# Reshaping a minibinder against a Rubrobacteraceae sulfotransferase

An arginine in one of the target's loops dominated this site, with acidic side chains from the binder gathered around it. The target was a sulfotransferase family protein from Rubrobacteraceae, and the binder a 65-residue miniprotein with three helices. All structures and outcomes here came from computation, not from experiment.

Target sequence: MTKGDAREWARRYVGRHPFLFYNFYRLRPGYRDLLVERRTQIVIEGFPRSGNTFAVVAFEQAQRESVRVAHHLHMPAQVIRAARWGIPTLLLAREPTDAALSWVIREPGVPIRQALKHYVSFYEKAAEYRDALVVGFFEEVTRDYGTVLERVNAKFGTRFSSFVHSEDNVNCVFDRIEEVHRTMHGGRLDEKVIAHPSAVKAGLKDALKKELEAPEVRELTARAEAVYDSFGPVGGRSRVL

Starting binder: MILSAPERYKEYKKAKYGIAPADVTDDDIDDILDAGERFGPTSPPNFFSDEAGRKQAEFWRLRRR

Backbone model:
Amino acid sequence: MTKGDAREWARRYVGRHPFLFYNFYRLRPGYRDLLVERRTQIVIEGFPRSGNTFAVVAFEQAQRESVRVAHHLHMPAQVIRAARWGIPTLLLAREPTDAALSWVIREPGVPIRQALKHYVSFYEKAAEYRDALVVGFFEEVTRDYGTVLERVNAKFGTRFSSFVHSEDNVNCVFDRIEEVHRTMHGGRLDEKVIAHPSAVKAGLKDALKKELEAPEVRELTARAEAVYDSFGPVGGRSRVL
Amino acid sequence: MILSAPERYKEYKKAKYGIAPADVTDDDIDDILDAGERFGPTSPPNFFSDEAGRKQAEFWRLRRR
């Protein structure tokens, strides 16, 4: 086992245990507003690349008053604590191959097998609490988020305002995200702009799809698909023989 | 017609910047849908790095109304 493999295993271990996770992070600068706390009114969490920012910004845009949201830590400890404390929880879920490939393309130093191990670790643990949460699939959140939020309200007895999925509302979400990103650092000085040519990313994606055929990776993918499917029903998905 | 957020983003870039829909990649779409994610050697949060965490925190502070 490499040093990097041990580090990622330890990160996954800490992320599955609220006692460890919150003791490591509660005093760290920049994490306070993301952590689940007693005053948290909703948790919106998912694996990276699963529409997390869209979900949070669209939710906040729809609310008449500020709502305390825990989000963007991508660790099962957030789900566990929320379930134990009875805090409304929206679990975002995207097809594991789509999510893992998106992550590795964004951070090429991450092996696809590690991305899939994080996927499995996150969702298998979160699935133990399925009765205490609502799942929002990527396709649902990005096509009709309001229906997902109605399910949150129904399950938890909350009255959050629904997001109306209209051209104007969705464009407003994009305007807000772009404005914040541009304000942070000008955007154009970022190596990410240079690293995003369409042809380069397409070639990288094709090479990574071949790596998905490796036996260990195929088994991780199957395990990830199994837990993703367990959040069903997944509309339109047929495995009929 | 009501478009998904990915489809809407292509039209948004076309209307705002004149960018052809074919030039807006799936990864560009994922980047906007997940802007403000931690950037660094690993995501989720890294025990040993503050820079990615600082940038993430700054994003979420700046988006406040």

That arginine, Arg49, met the binder's second helix. The first helix lay against target Phe174, while the third covered target Val180 and Met184. Each variant was compared with the parent, the best design up to that point. Below, mutated residues are the binder's and their contact partners are the target's.

## Valine in place of Ile32, lysine in place of Gln56

Ile32 rested on target Phe174 and Ile177, while Gln56 touched Leu34 and hydrogen-bonded to the His72 backbone. Predicted affinity hardly moved, and the parent stayed. Both replacements kept those contacts, suggesting tolerance for a smaller hydrophobe and a different long polar side chain.

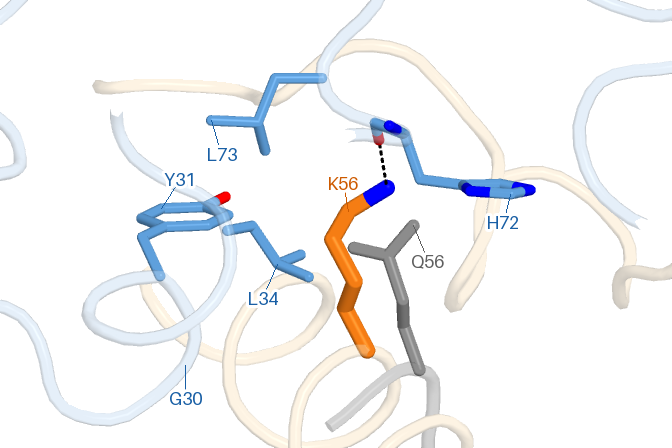
Position 56 with the old glutamine in gray, the new lysine in orange, and target residues including Leu34 and His72 in blue. In every panel, a dashed line is a polar contact in that particular model; the text follows the consensus of the predictions, so the two can differ.

## Glutamate in place of Pro45

Pro45, in the loop after the second helix, lay against target Tyr25, Tyr31 and Leu73, its backbone bonded to Arg11. The modelled interaction got stronger, and this variant became the parent. Glu45 itself found no stable partner, but binder Pro41 now occupied much the same spot, and binder Phe39 reached target Met184. Removing the proline probably let the loop settle differently.

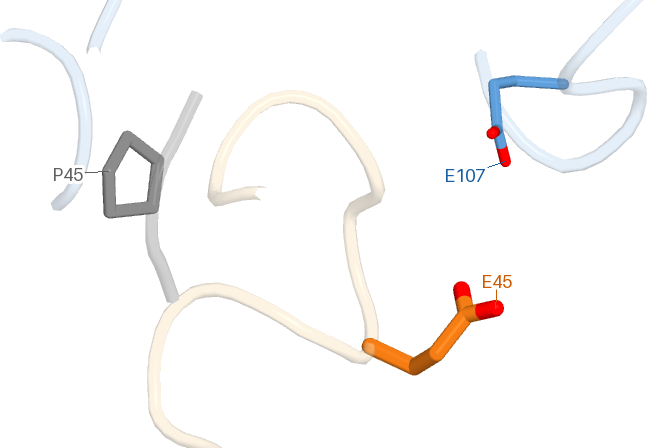
Glutamate in place of Pro45 near target Glu107, with the old binder superposed on the new pose.

## Aspartate in place of Glu37

Glu37 formed a salt bridge with target Arg49, bonded to its backbone and to Asn52, and touched Pro48 and His74. The variant performed like the parent in silico and was set aside. The shorter acid kept both links to Arg49 and exchanged the Asn52 hydrogen bond for one to His74, apparently an even trade.

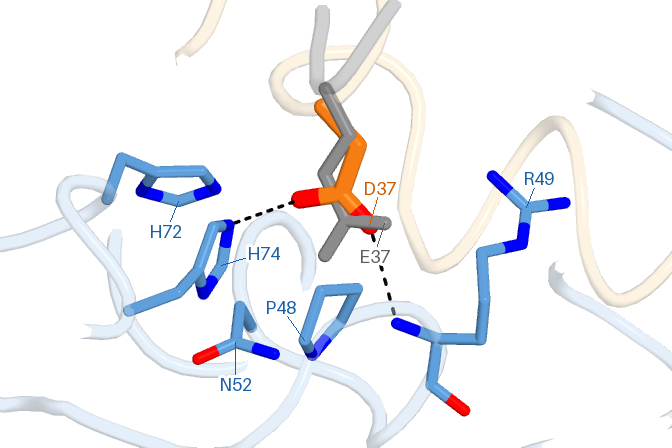
Aspartate in place of Glu37 among target Pro48, Arg49, Asn52 and His74.

## Lysine in place of Arg54, histidine in place of Phe59

In the third helix, Arg54 grazed target Gly30 and Phe59 sat on Val180. Predicted affinity was lower, so the pair was dropped. Lys54 touched Pro29, and His59 reached both Val180 and Met184. A polar imidazole may suit that greasy patch poorly, though neither mutation was tested alone.

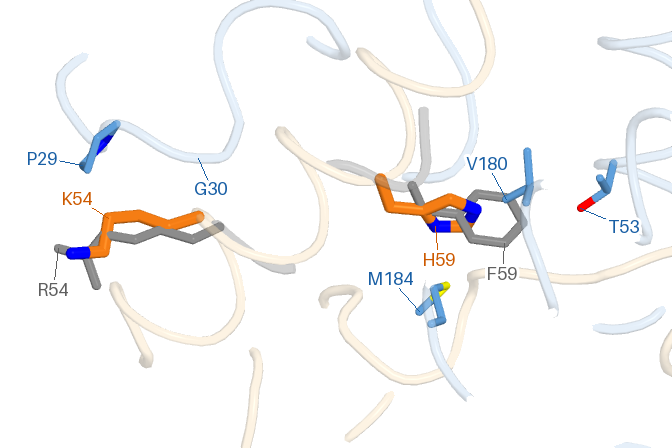
Lys54 and His59 with target Pro29, Gly30, Val180 and Met184.

## Tyrosine in place of Asp30, histidine in place of Phe59

Asp30 paired with target Arg94 and hydrogen-bonded to Ser102, while Phe59 again started on Val180. This variant underperformed in silico and was discarded. Tyr30 leaned on Arg94 and Phe138 but lost both side-chain bonds, and His59 sat as in the previous variant. Either the missing charge or the histidine could have been responsible.

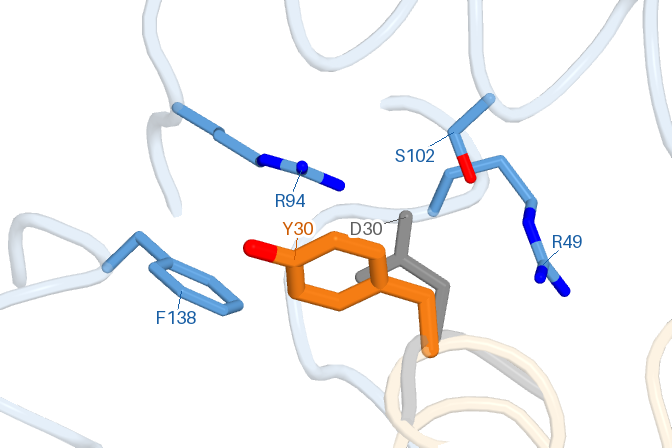
Tyrosine in place of Asp30 beside target Arg49, Arg94, Ser102 and Phe138.

## Glutamate in place of Asp30

Besides engaging target Arg94 and Ser102, Asp30 bonded to Arg49 through its backbone. The modelled interaction was about as strong as before, and the parent remained. Glu30 preserved all three links, so the carboxylate seemed to matter more than its reach.

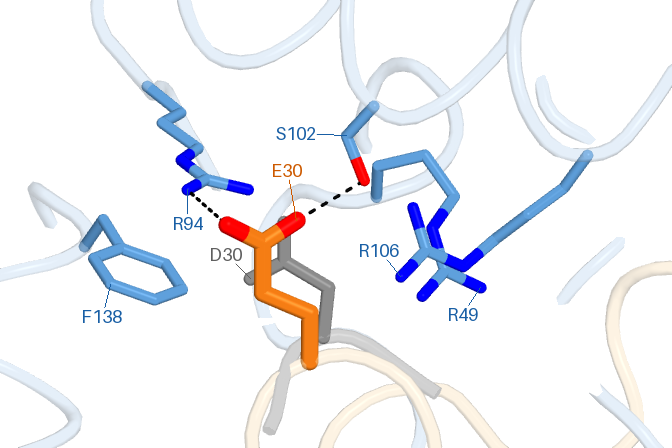
Glutamate in place of Asp30 with target Arg49, Arg94 and Ser102.

## Histidine in place of Leu3

Leu3, near the amino terminus, held target His165 through its backbone alone. By the model, binding was no more or less likely, and the mutation was not kept. His3 made the same bond, which needs no particular side chain.

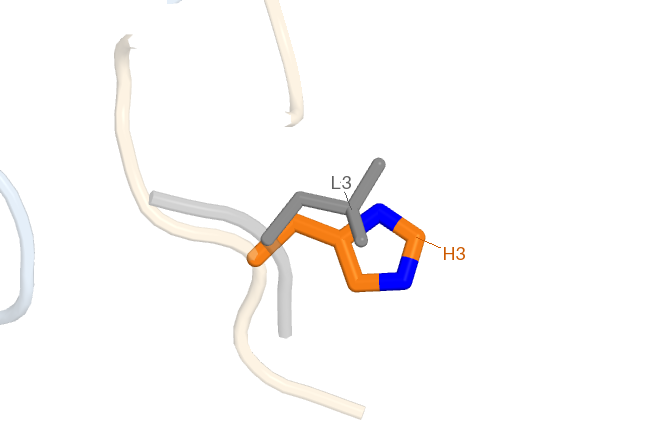
Histidine in place of Leu3, with no target residue near enough to be drawn.

## Isoleucine, tyrosine, glutamine and threonine in place of Leu3, Glu7, Asp30 and Pro41

Leu3 bonded to target His165, Glu7 brushed Arg143, Asp30 held Arg94 and Ser102, and Pro41 nestled against Tyr31 and Leu73. Predicted affinity was far lower, and the variant was rejected. The pose shifted, with binder Ala5 leaving target Phe54 and Thr142. Ile3 merely touched His165, Tyr7 had no steady partner, Gln30 gave up Arg94 and Ser102, and Thr41 traded Leu73 for Tyr25. Losing the acid or the rigid proline could have contributed, but the effects were inseparable.

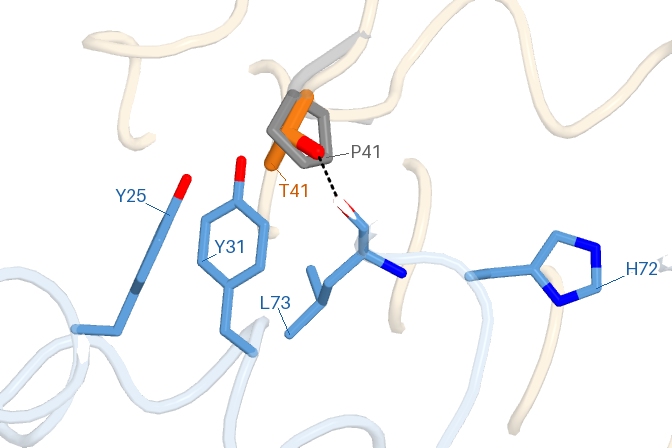
Threonine in place of Pro41 near target Tyr25, Tyr31 and Leu73.

## Histidine in place of Pro6, tryptophan in place of Arg65

Pro6 sat on target Thr142, and the terminal Arg65 bonded to Arg176 through its backbone. The modelled interaction got weaker, so neither mutation survived. His6 moved to Phe138, Trp65 lay on Arg176 and Glu179, and binder Leu3 lost target His165. The bulky rings may have unsettled the binder's ends.

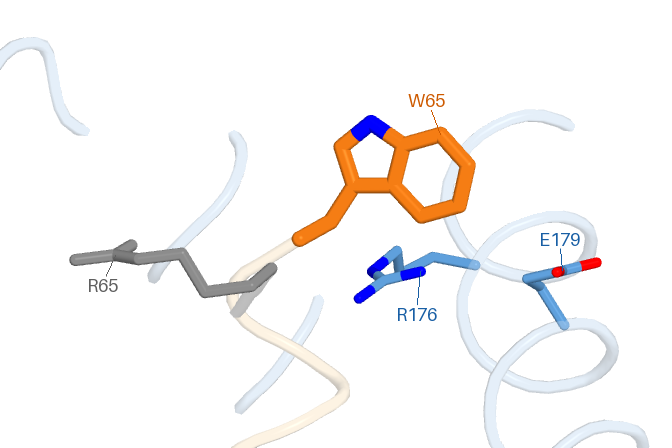
Tryptophan in place of Arg65 with target Arg176 and Glu179.

## Leucine in place of Phe48, methionine in place of Ala57

Phe48 touched target Phe24 and made a backbone bond to Arg28, while Ala57 faced Gly30. The variant matched the parent in silico without displacing it. Both nonpolar contacts persisted, although the Arg28 bond went, so an aromatic ring appeared unnecessary at position 48.

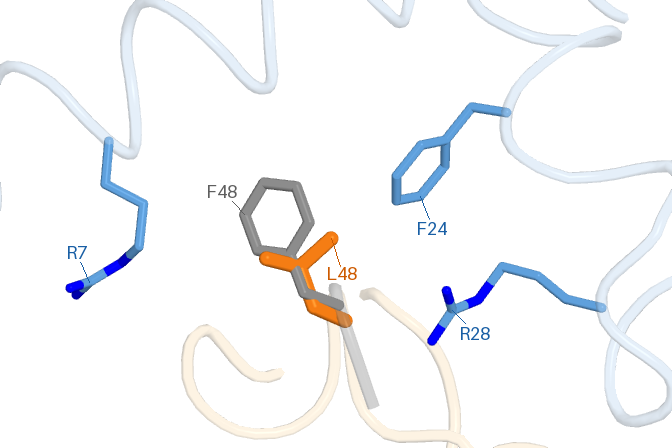
Leucine in place of Phe48 near target Arg7, Phe24 and Arg28.

## Aspartate in place of Glu37, serine in place of Gly40

Glu37 engaged target Arg49, Asn52, Pro48 and His74, whereas Gly40 had no consistent contact. The variant was more likely to bind, by the model, and became the parent. Asp37 bonded to His74 and the Arg49 backbone, now without the salt bridge, and Ser40 lightly touched His72 and His74. Since Asp37 alone had made no difference, the gain probably came from the serine or the pairing, perhaps by steadying the loop.

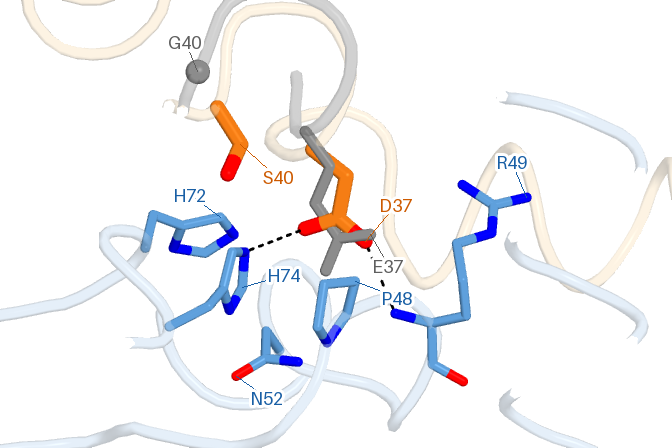
Asp37 and Ser40 beside target Pro48, Arg49, His72 and His74.

## Glutamate in place of Pro44

Pro44 lay against target Val110. Predicted affinity stayed level, and the proline was retained. Glu44 formed a salt bridge with Arg7, but binder Pro41 and Ser43 lost their bonds to target Arg11 and Glu107, which may have cancelled the benefit.

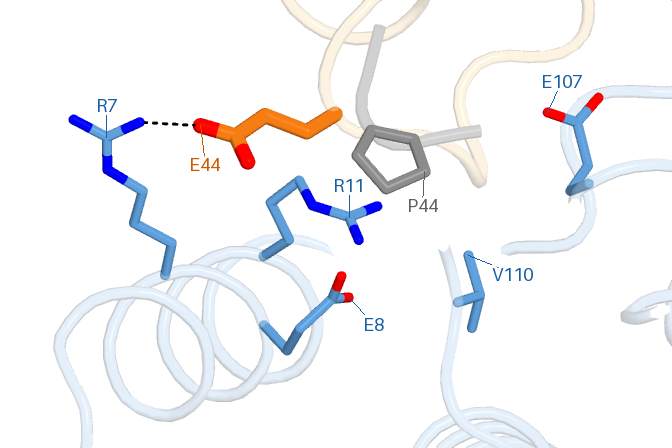
Glutamate in place of Pro44 with target Arg7, Arg11, Glu107 and Val110.

## Aspartate, asparagine, valine and isoleucine in place of Ala20, Asp34, Thr42 and Arg63

Ala20 had no steady partner, and Asp34 bonded to the target backbone from Ser50 to Asn52. Thr42 touched Pro48, His74 and Trp103, while Arg63 paired with Glu60. This variant outperformed the parent in silico and replaced it. Asp20 stayed free, and Asn34 kept the bonds to the target backbone. Val42 added Met75, and Ile63 exchanged the salt bridge for packing against Val57, Arg176, Ile177 and Val180. Better nonpolar burial was a plausible cause, though no single mutation could be credited.

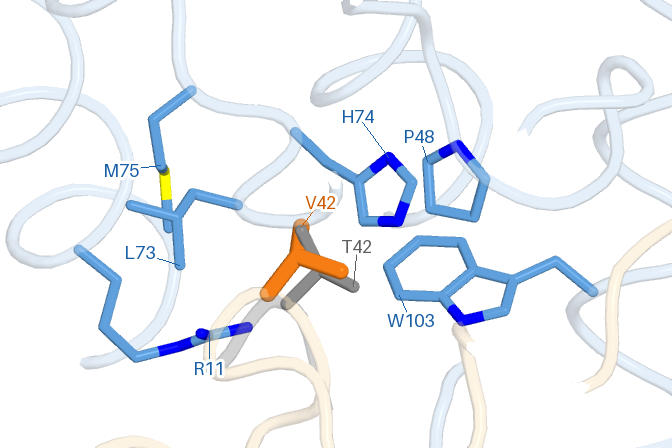
Valine in place of Thr42 among target Pro48, His74, Met75 and Trp103.

## Leucine in place of Trp60

Trp60 spread across target Thr53, Val56, Val57, His71 and His72. The modelled interaction held roughly steady, and the parent was kept. Leu60 reached only Leu34 and His71, and the contacts did not explain why so much lost packing cost so little.

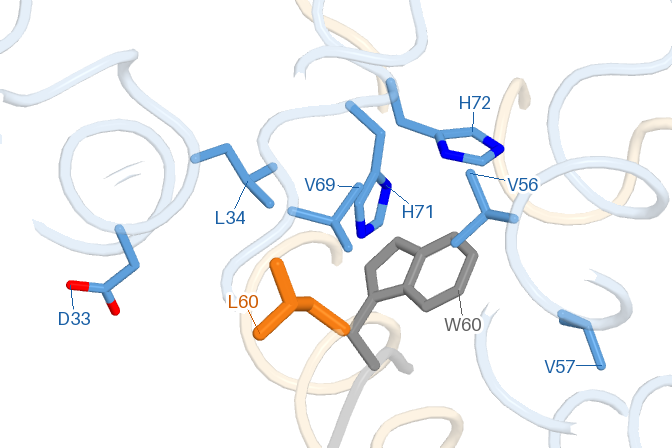
Leucine in place of Trp60 near target Leu34, Val56, Val57 and His71.

## Arginine in place of Lys16, isoleucine in place of Phe48

Lys16 paired with target Asp175, and Phe48 met Phe24 and Arg28. Binding looked about equally likely to the model, so the parent stood. Both replacements reproduced those contacts, probably because charge and nonpolar character were conserved.

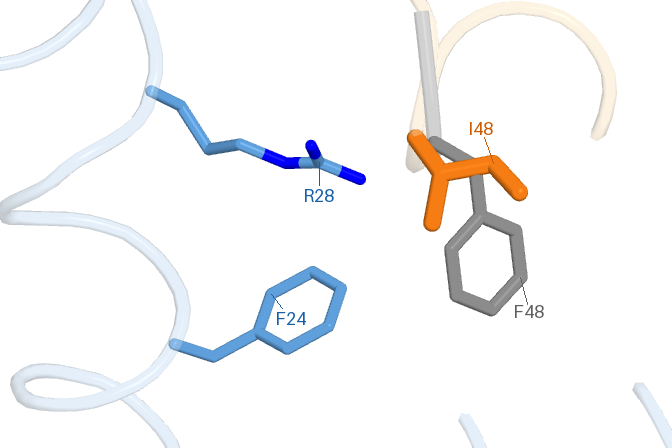
Isoleucine in place of Phe48 beside target Phe24 and Arg28.

## Tryptophan, phenylalanine and two histidines in place of Ser4, Arg38, Ser43 and Arg65

Ser4 touched target Arg143, Arg38 lay on Leu189, Ser43 bonded to Glu107, and Arg65 paired with Glu179. Predicted affinity was essentially unchanged, and none was adopted. Trp4 added Thr142 and His43 bonded to Trp103, but Phe38 made only glancing contacts and His65 lost the salt bridge. Gains and losses may have balanced.

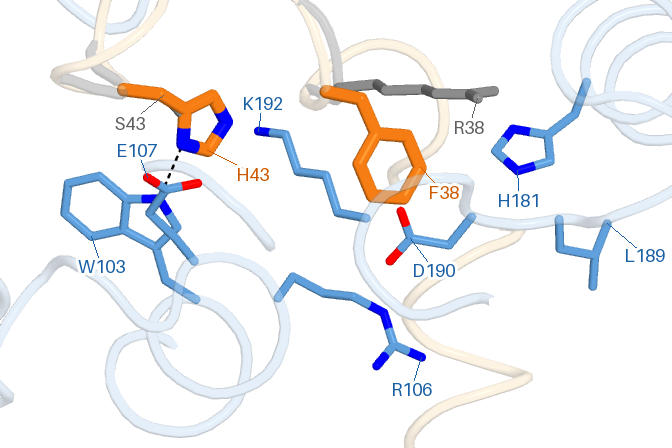
Phe38 and His43 with target Trp103, Arg106, Glu107 and Leu189.

## Phenylalanine in place of Tyr12

Tyr12 lay along target Asn171, Phe174, Asp175 and Glu178, hydrogen-bonding to both acids. The variant ran even with the parent in silico and was left behind. Phe12 kept the packing without the bonds, suggesting that the hydroxyl added little.

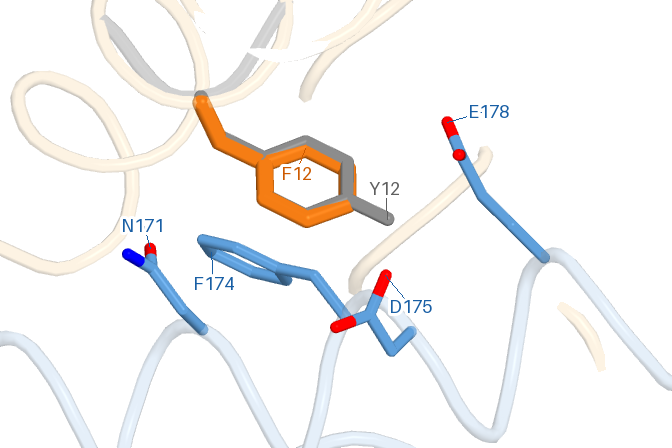
Phenylalanine in place of Tyr12 against target Asn171, Phe174, Asp175 and Glu178.

## Proline in place of Asp50

Asp50, at the start of the third helix, paired with target Arg28 and touched Pro29. The modelled interaction was neither clearly stronger nor weaker, and the aspartate stayed. Pro50 made no lasting contact, so that salt bridge seemed dispensable.

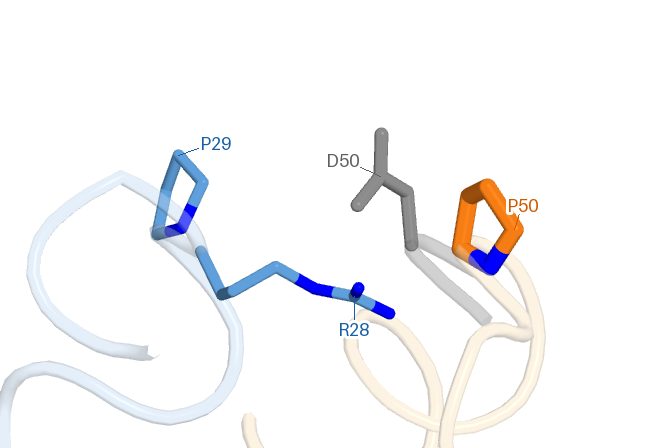
Proline in place of Asp50 near target Arg28 and Pro29.

## What this target wants from a binder

The best design carried Asp20, Asn34, Asp37, Ser40, Val42, Glu45 and Ile63. It far outperformed the starting binder in silico, with a confidently predicted interface.

Final binder: MILSAPERYKEYKKAKYGIDPADVTDDDIDDILNAGDRFSPVSPENFFSDEAGRKQAEFWRLIRR

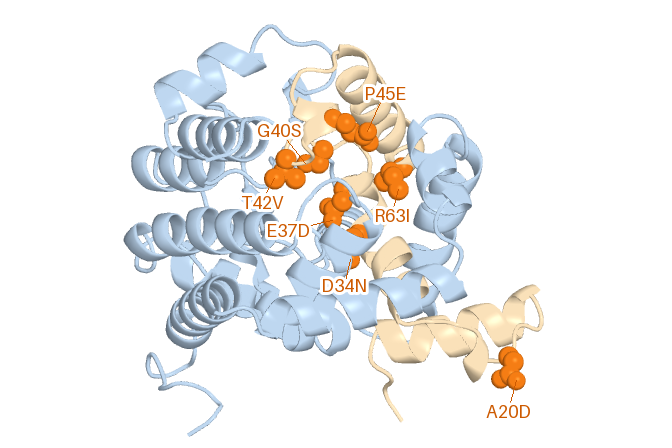
The final complex, with the target in pale blue, the binder in pale orange, and side chains differing from the start as orange spheres.

The predictions favored a polar center flanked by nonpolar packing. An acid of either length at binder position 30 served target Arg94, Asp31 met target Arg49 and Arg106, and Asn34 and Asp37 bonded to the backbone of the target's Arg49 loop. Around these, the model favored a ring at binder position 12 and an aliphatic residue at 32 against target Phe174, with binder Phe59 and Ile63 over target Val180. In the binder's loop, it preferred serine at 40 and glutamate over proline at 45, with Pro41 and Val42 supplying packing. Position 48 accepted all three hydrophobes tried.

The predictions argued against removing the charge at binder position 30, placing histidine at 59, or putting bulky rings at 6 and 65 together, although each warning came from combined mutations. An extra salt bridge did not guarantee higher predicted affinity, and how the loop and nonpolar side chains settled seemed to matter more.